User: What surface does this minibinder cover on its target, a glyoxalase-like domain-containing protein from Actinomycetes?

Target sequence: MSSPVIATVVFPARNFDAGVQAWSTVFGTGPTFSSNGVERQPGDADFAVFKTADIEIGLTSLPWVDEPLVLLDTDDIEARRQELIDAGAVGLGEVADGSLAPLGTAPVTNGNPTTGIVEVPGARLAVIELANGNRLGLRQTLPEQSGRRDPR

Starting binder: PSQDQKNFIEFIRLSRQYIKELKEEAERNGDEKALAETAAKAKAYPGAAPFYSPEIIRPGIAYLKRLIAEVRARQ

Modelled complex:
Amino acid sequence: MSSPVIATVVFPARNFDAGVQAWSTVFGTGPTFSSNGVERQPGDADFAVFKTADIEIGLTSLPWVDEPLVLLDTDDIEARRQELIDAGAVGLGEVADGSLAPLGTAPVTNGNPTTGIVEVPGARLAVIELANGNRLGLRQTLPEQSGRRDPR
Amino acid sequence: PSQDQKNFIEFIRLSRQYIKELKEEAERNGDEKALAETAAKAKAYPGAAPFYSPEIIRPGIAYLKRLIAEVRARQ
């Protein structure tokens, strides 16, 4: 039904402040929002998002983001994920050390243990590994969030 | 801070509040399945921040307020 839409490219930022500064120079402005000024909890990664008219640039200290990660928007994350797996991709899930592993090879610590799909307010997310080893993110935005019933 | 930054701070605050109230409800009810589901949400919500956008955050605030109200109403 719908074509995939590139929503975001998320870059690793092992030095978060340097990354924010570098990308702020590129865009001529600070991030649209960031983890700066958000009360931290143990294990929290740093994040920043620069929203442009067409695309978002994300920065994260999240350990498993070690190369740029493209996110594709989809209106049906389950179907899109399965289509790619049927074509030879492998679903990934976060495991105990904070890395991503193929689903079924270790206990999943974040998201659905079978599908790796992570549900948050307003979105569902998945990460897959293509046959060539590249990683791809999928994001389903839930457009009627304020009127939507919580899935039970 | 910009409105988008204020919205993000509020979105994270409400996410944490919702998770806390879900956890307290599950503990009161002795509901081990609900405890496990709440722990999964606690892991997911702050960890998904690099996947958020203003188009998720803004309606997400209203959604979280409704979810919190629903938890409180069933107490």

Model: It covers strands bearing nonpolar target residues such as F33, F47 and V120, along with neighboring loops that include D44 and P121. All three binder helices take part. Every structure and effect described here comes from computational prediction rather than measurement.

User: Call the best design so far the parent sequence. What do binder mutations R16F and L64I do to it?

Model: Predicted binding is greatly reduced. In helix 1, R16 forms a salt bridge with target D44, hydrogen-bonds to the E39 backbone and rests against Q41. Phenylalanine keeps none of this. In helix 3, I64 still meets target P121, so losing arginine is the likelier cause.

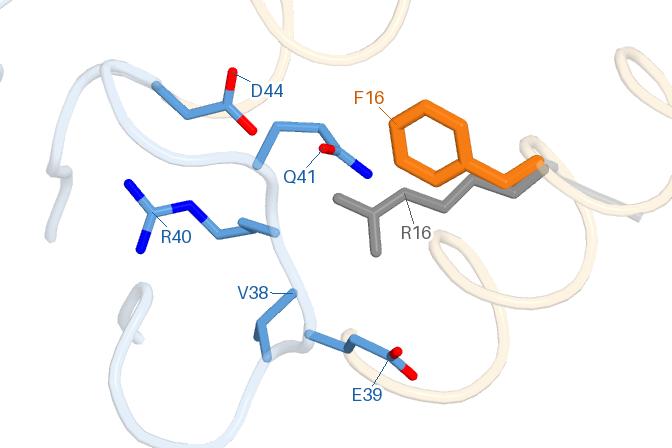
R16F beside target E39, Q41 and D44, with the old side chain gray, the new one orange and target residues blue. Each close-up shows one of several predicted models, with close polar atoms joined by dashes; a bond that most other predictions lack is treated as absent in the text.

User: What about I12V with I57V?

Model: Predicted binding is essentially unchanged, and the parent sequence stays. Each side chain loses a carbon, yet position 12 in helix 1 still reaches target V38, and position 57 in helix 3 still reaches target F33.

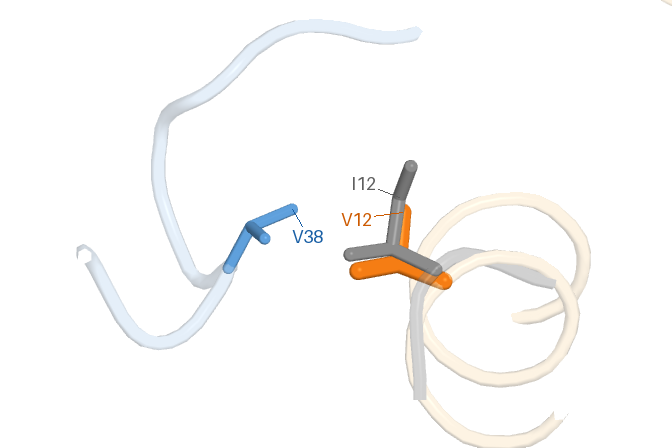
I12V beside target V38.

User: And A44W?

Model: It leaves predicted binding about the same and is not kept. In helix 2, alanine only grazes the target around V120. Tryptophan settles against that valine while binder A48 loses it, possibly an even trade.

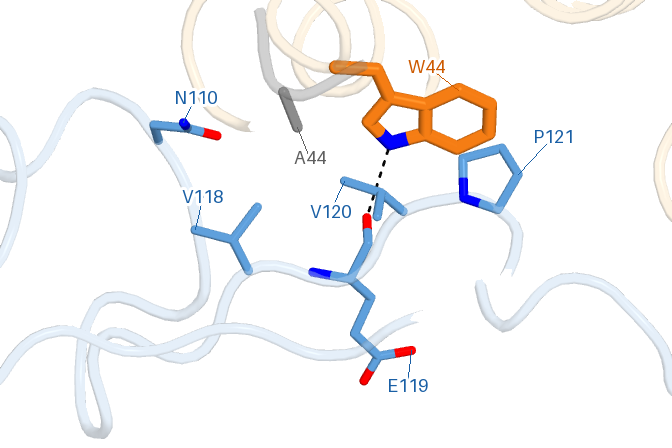
A44W near target N110 and V118 through P121.

User: How does a design with P50F and L64R fare?

Model: Its predicted binding is reduced. In helix 2, P50 sits against target F47 and T60; phenylalanine keeps T60 but exchanges F47 for V10, W64 and L71. R64 stays against target P121. Elsewhere, binder K43 loses its salt bridge to target E94, and binder Y45 leaves target V120. These losses may outweigh the new nonpolar contacts, though either mutation could be responsible.

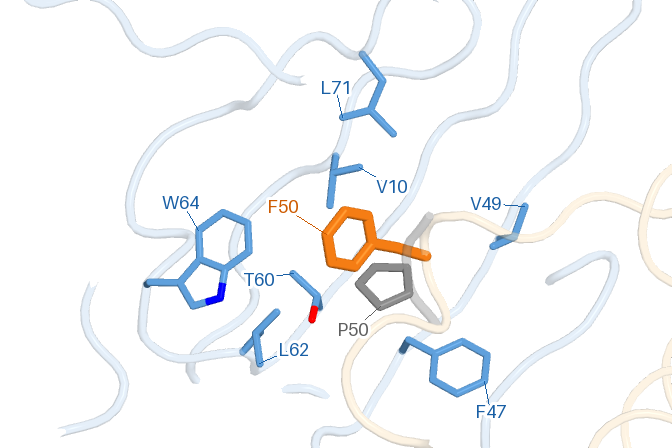
P50F among target V10, F47, T60, W64 and L71.

User: What happens with S53A?

Model: Predicted binding holds level, and serine stays. Either side chain at this binder loop position only skims target F33, E56 and R139, so the hydroxyl seems to contribute little.

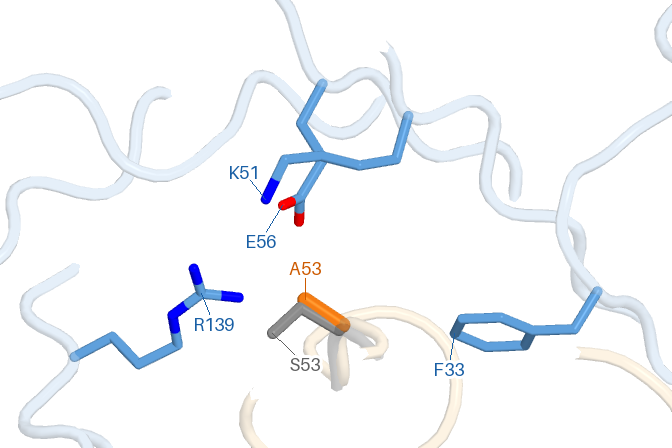
S53A near target F33, K51, E56 and R139.

User: What about D4N with Y63W?

Model: Predicted binding is improved, making this the parent sequence. In helix 1, N4 touches target T32 as aspartate does, but without the charge. In helix 3, Y63 meets target P121 and Q145, while tryptophan keeps just P121. Binder E55 also no longer sits close to the like-charged target E56. Less repulsion or a broader ring against proline could help, but the mutations' effects cannot be separated.

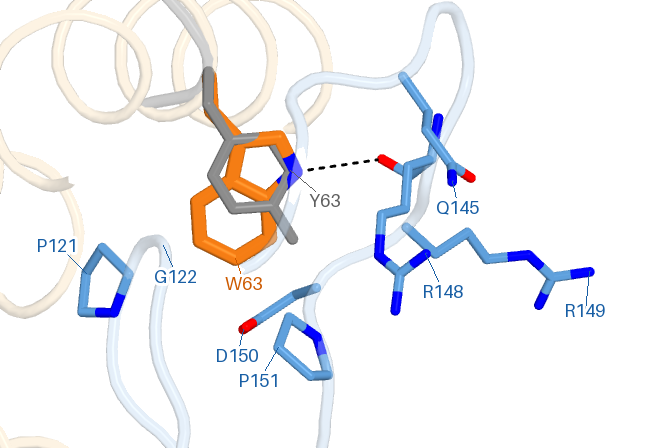
Y63W near target P121, G122, Q145 and R148.

User: And A49L with W63Y?

Model: This pair sharply reduces predicted binding. The binder sits differently: position 49 in helix 2 moves from target F47 to F33, and position 63 leaves target P121 for F33, S34, S35 and V38. With the whole arrangement altered, local contacts cannot assign the blame.

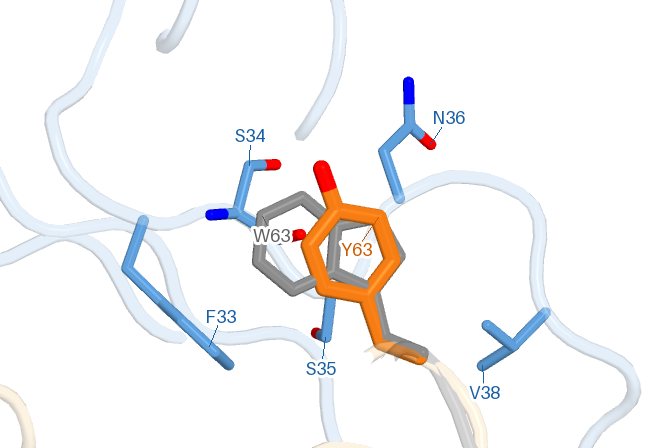
W63Y near target F33 through N36 and V38, with the old binder laid onto the new pose.

User: What do R16M and L64F give?

Model: Predicted binding is greatly reduced. The binder has no reliable placement, so its new contacts cannot be read. Methionine cannot reproduce arginine's salt bridge to target D44, a plausible cause, though a bulkier residue beside target P121 may also matter.

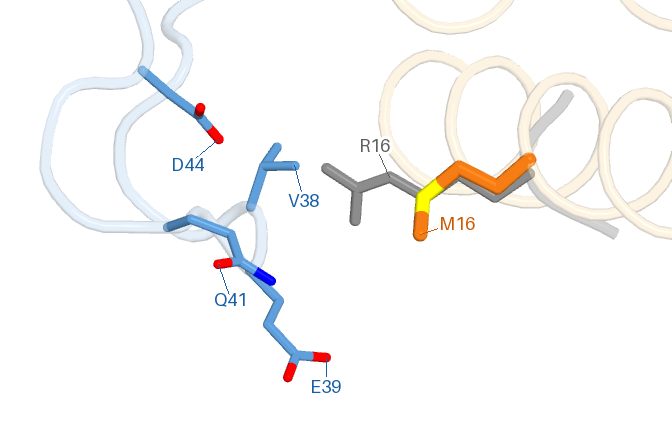
R16M with target V38, E39, Q41 and D44.

User: How about P54R and W63E?

Model: Together they reduce predicted binding. In helix 3, P54 lies against target F33 and K51. Arginine keeps those contacts but brings positive charge beside that lysine, which loses its salt bridge with binder E55. E63 hydrogen-bonds to the target G122 backbone but gives up the ring contact with P121. Both repulsion and lost packing could contribute.

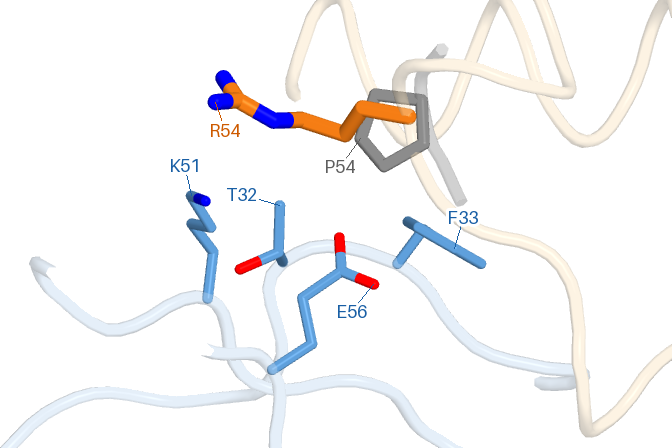
P54R near target T32, F33, K51 and E56.

User: What follows from G47Y with I56A?

Model: Predicted binding is reduced. In helix 2, glycine hardly reaches the target, whereas tyrosine meets target W64, V118 and L125. In helix 3, however, I56 nestles against target G122, A123, R139 and T141, and alanine merely brushes T141. Emptying that site probably costs more than any gain from tyrosine.

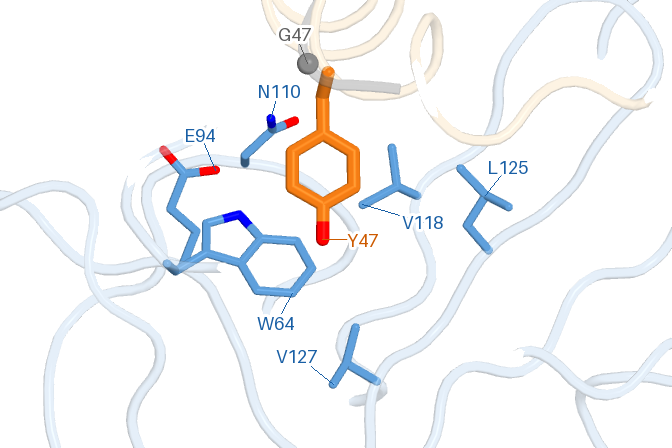
G47Y near target W64, V118 and L125.

User: And P59N?

Model: This mutation improves predicted binding and joins the parent sequence. In helix 3, asparagine retains proline's contact with target E144 and adds a hydrogen bond to the L142 backbone. Binder W63 gains one to the target P143 backbone, while binder E55 trades its salt bridge with target K51 for contact with T141. A polar amide seems to suit this loop's available backbone groups.

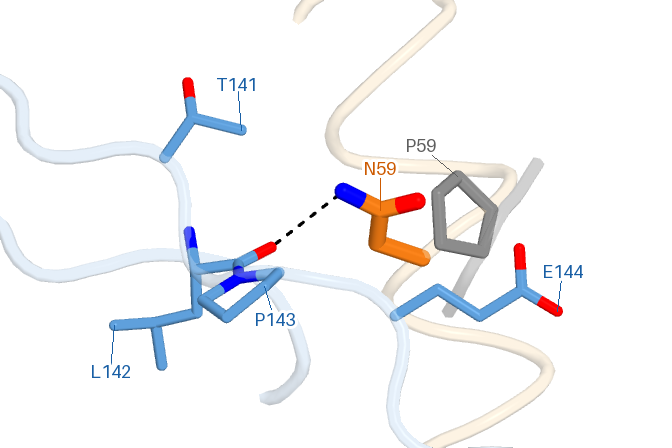
P59N beside target T141 through E144.

User: What do Y45I and S53W do?

Model: They reduce predicted binding substantially. In helix 2, I45 preserves tyrosine's contacts with target V120 and P121. W53 presses against target E56, D73 and R139, where serine makes little contact. Covering charged groups with a large ring may be costly, although Y45I could share the blame.

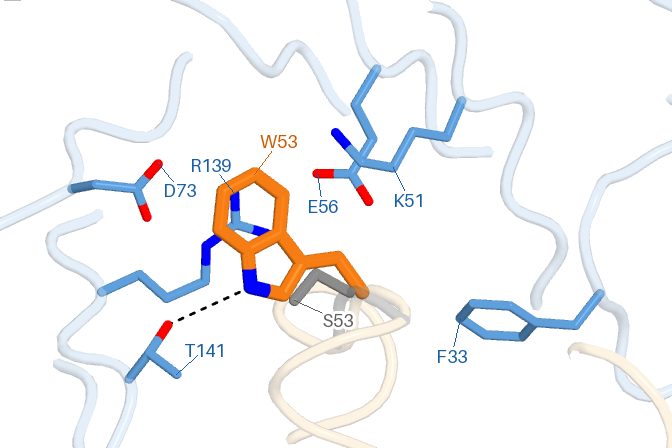
S53W among target E56, D73 and R139.

User: What about F8L with A49L?

Model: Predicted binding is improved, and both mutations carry forward. In helix 1, F8 contacts target F33, V38 and F47; leucine contacts F33, S34 and F47. L49 stays on target F47, offering more nonpolar surface than alanine. Binder Y52 leaves target F33 and hydrogen-bonds to the P121 backbone. The leucines may fit well together around target F47. Since A49L fares poorly alongside W63Y, its surrounding sequence evidently matters.

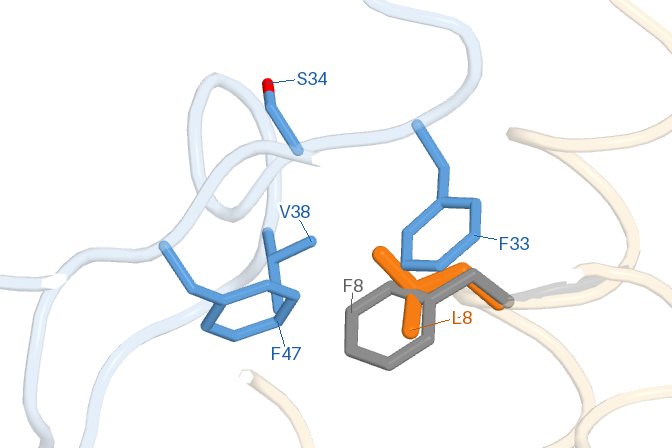
F8L beside target F33, S34, V38 and F47.

User: How does the design with Y45R and I56Y compare?

Model: Its predicted binding is much reduced. R45 loses tyrosine's hold on target V120 and P121. Y56 gains a hydrogen bond to the target P121 backbone but drops isoleucine's contacts with R139 and T141. Binder Y52 loses its own bond to that backbone, and binder K43 its salt bridge. Either mutation could be disrupting the fit.

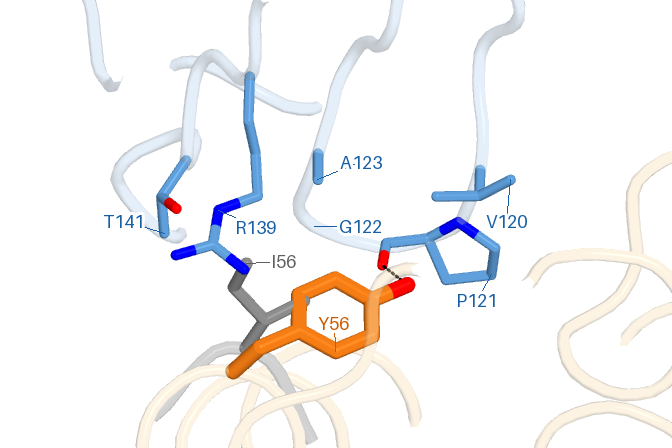
I56Y near target V120 through A123, R139 and T141.

User: And Q5V?

Model: There is no clear change in predicted binding, so Q5 stays. This helix 1 glutamine hydrogen-bonds to the target backbone at S34 and N36, while valine leans on F33 instead. Nonpolar contact may compensate for the lost bonds.

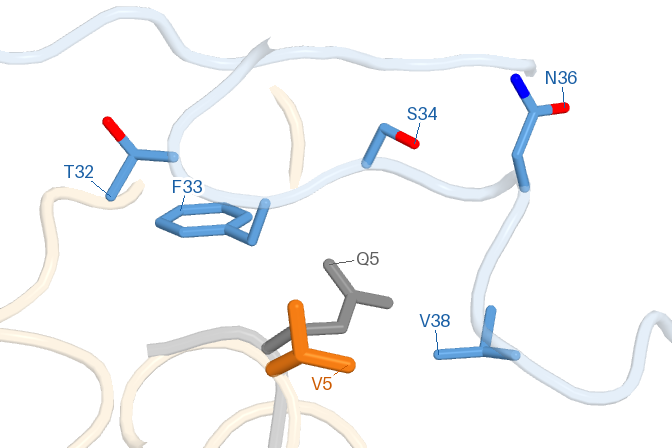
Q5V near target F33, S34 and N36.

User: What happens with L64Y and L67K?

Model: Predicted binding is reduced. In helix 3, Y64 still meets target P121, and K67 just grazes target R149, where leucine has no lasting contact. The contacts do not explain the decline.

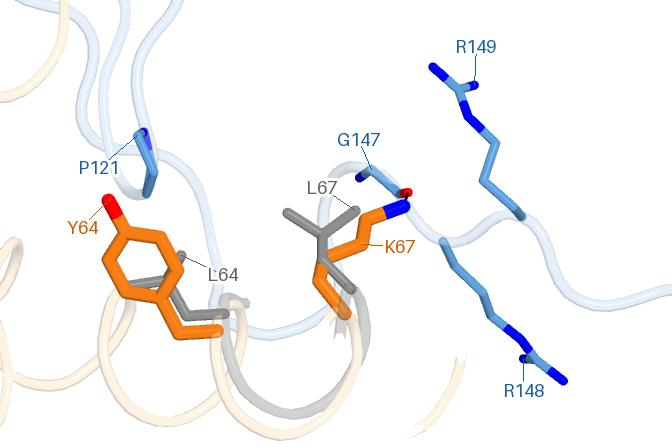
L67K and L64Y near target P121 and G147 through R149.

User: What about F11L?

Model: Predicted binding is roughly unchanged, and F11 stays. Leucine loses this helix 1 position's contact with target P121, suggesting that contact is dispensable here.

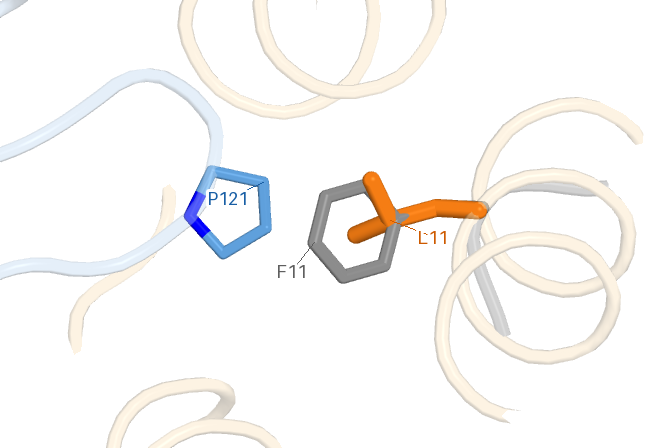
F11L near target P121.

User: And L8Y with R16F?

Model: A large reduction in predicted binding follows. Y8 keeps target F33 and S34 but leaves F47 for S35 and V38. F16 only brushes target E39, without arginine's salt bridge or hydrogen bond. Both losses are plausible causes.

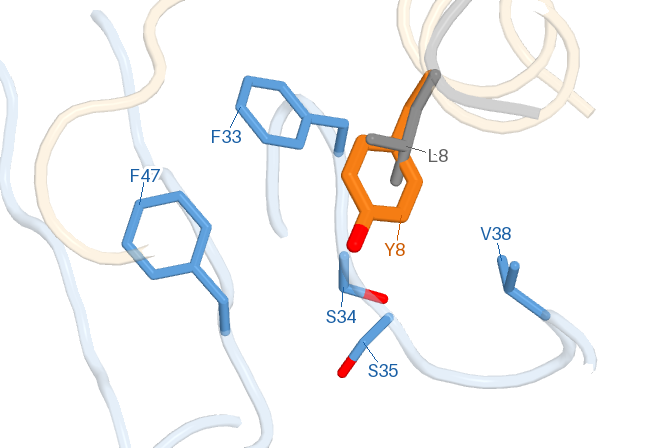
L8Y beside target F33, S34, S35, V38 and F47.

User: What about L8Y with L49F?

Model: Predicted binding is again greatly reduced. Y8 shifts the same way, and F49 turns to target W64, V118 and L125, so neither holds target F47. Binder Y52 also loses its hydrogen bond to the target P121 backbone. The larger rings may fit poorly where the leucines sit, though neither is tested alone.

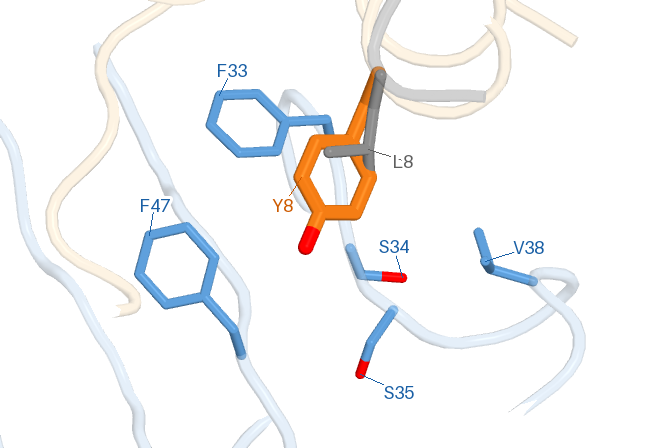
L8Y with target F33 through S35, V38 and F47.

User: Which design ranks best overall?

Model: The one carrying D4N, F8L, A49L, P59N and Y63W, whose predicted binding is greatly improved over the start.

Its sequence: PSQNQKNLIEFIRLSRQYIKELKEEAERNGDEKALAETAAKAKAYPGALPFYSPEIIRNGIAWLKRLIAEVRARQ

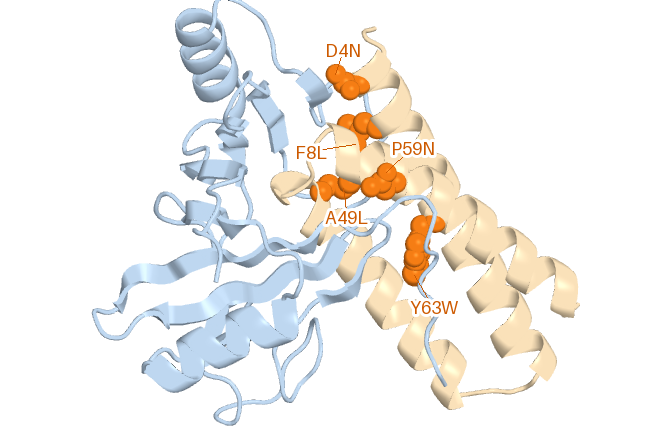
The whole final complex, with the target pale blue, the binder pale orange and side chains that differ from the start as orange spheres.

User: What does this target want from a binder?

Model: The predictions favor a nonpolar center with polar attachments around it. Binder L8, L49 and P50 gather on target F47. Binder F51, never varied, occupies the patch around target W64, L71 and L125. Binder Y45, Y52, W63 and L64 cover the target's V120 and P121, and branched I56 fits beside target A123 and T141.

Around that center, they favor arginine at binder position 16 for target D44, and asparagine at 59 for the target L142 backbone. P59N is the only improvement isolated to one mutation; N4 with W63, and L8 with L49, are supported as pairs. Binder positions 5, 11, 12, 44 and 57 tolerate the substitutions tried, and 53 accepts serine or alanine.

Predicted binding is reduced in designs that replace binder R16, Y45, I56 or L64, put tyrosine at 8 or large rings at 49, 50 or 53, or introduce arginine at 54 and glutamate at 63. All those warnings come from paired mutations, so each individual position remains a suspect rather than an established cause.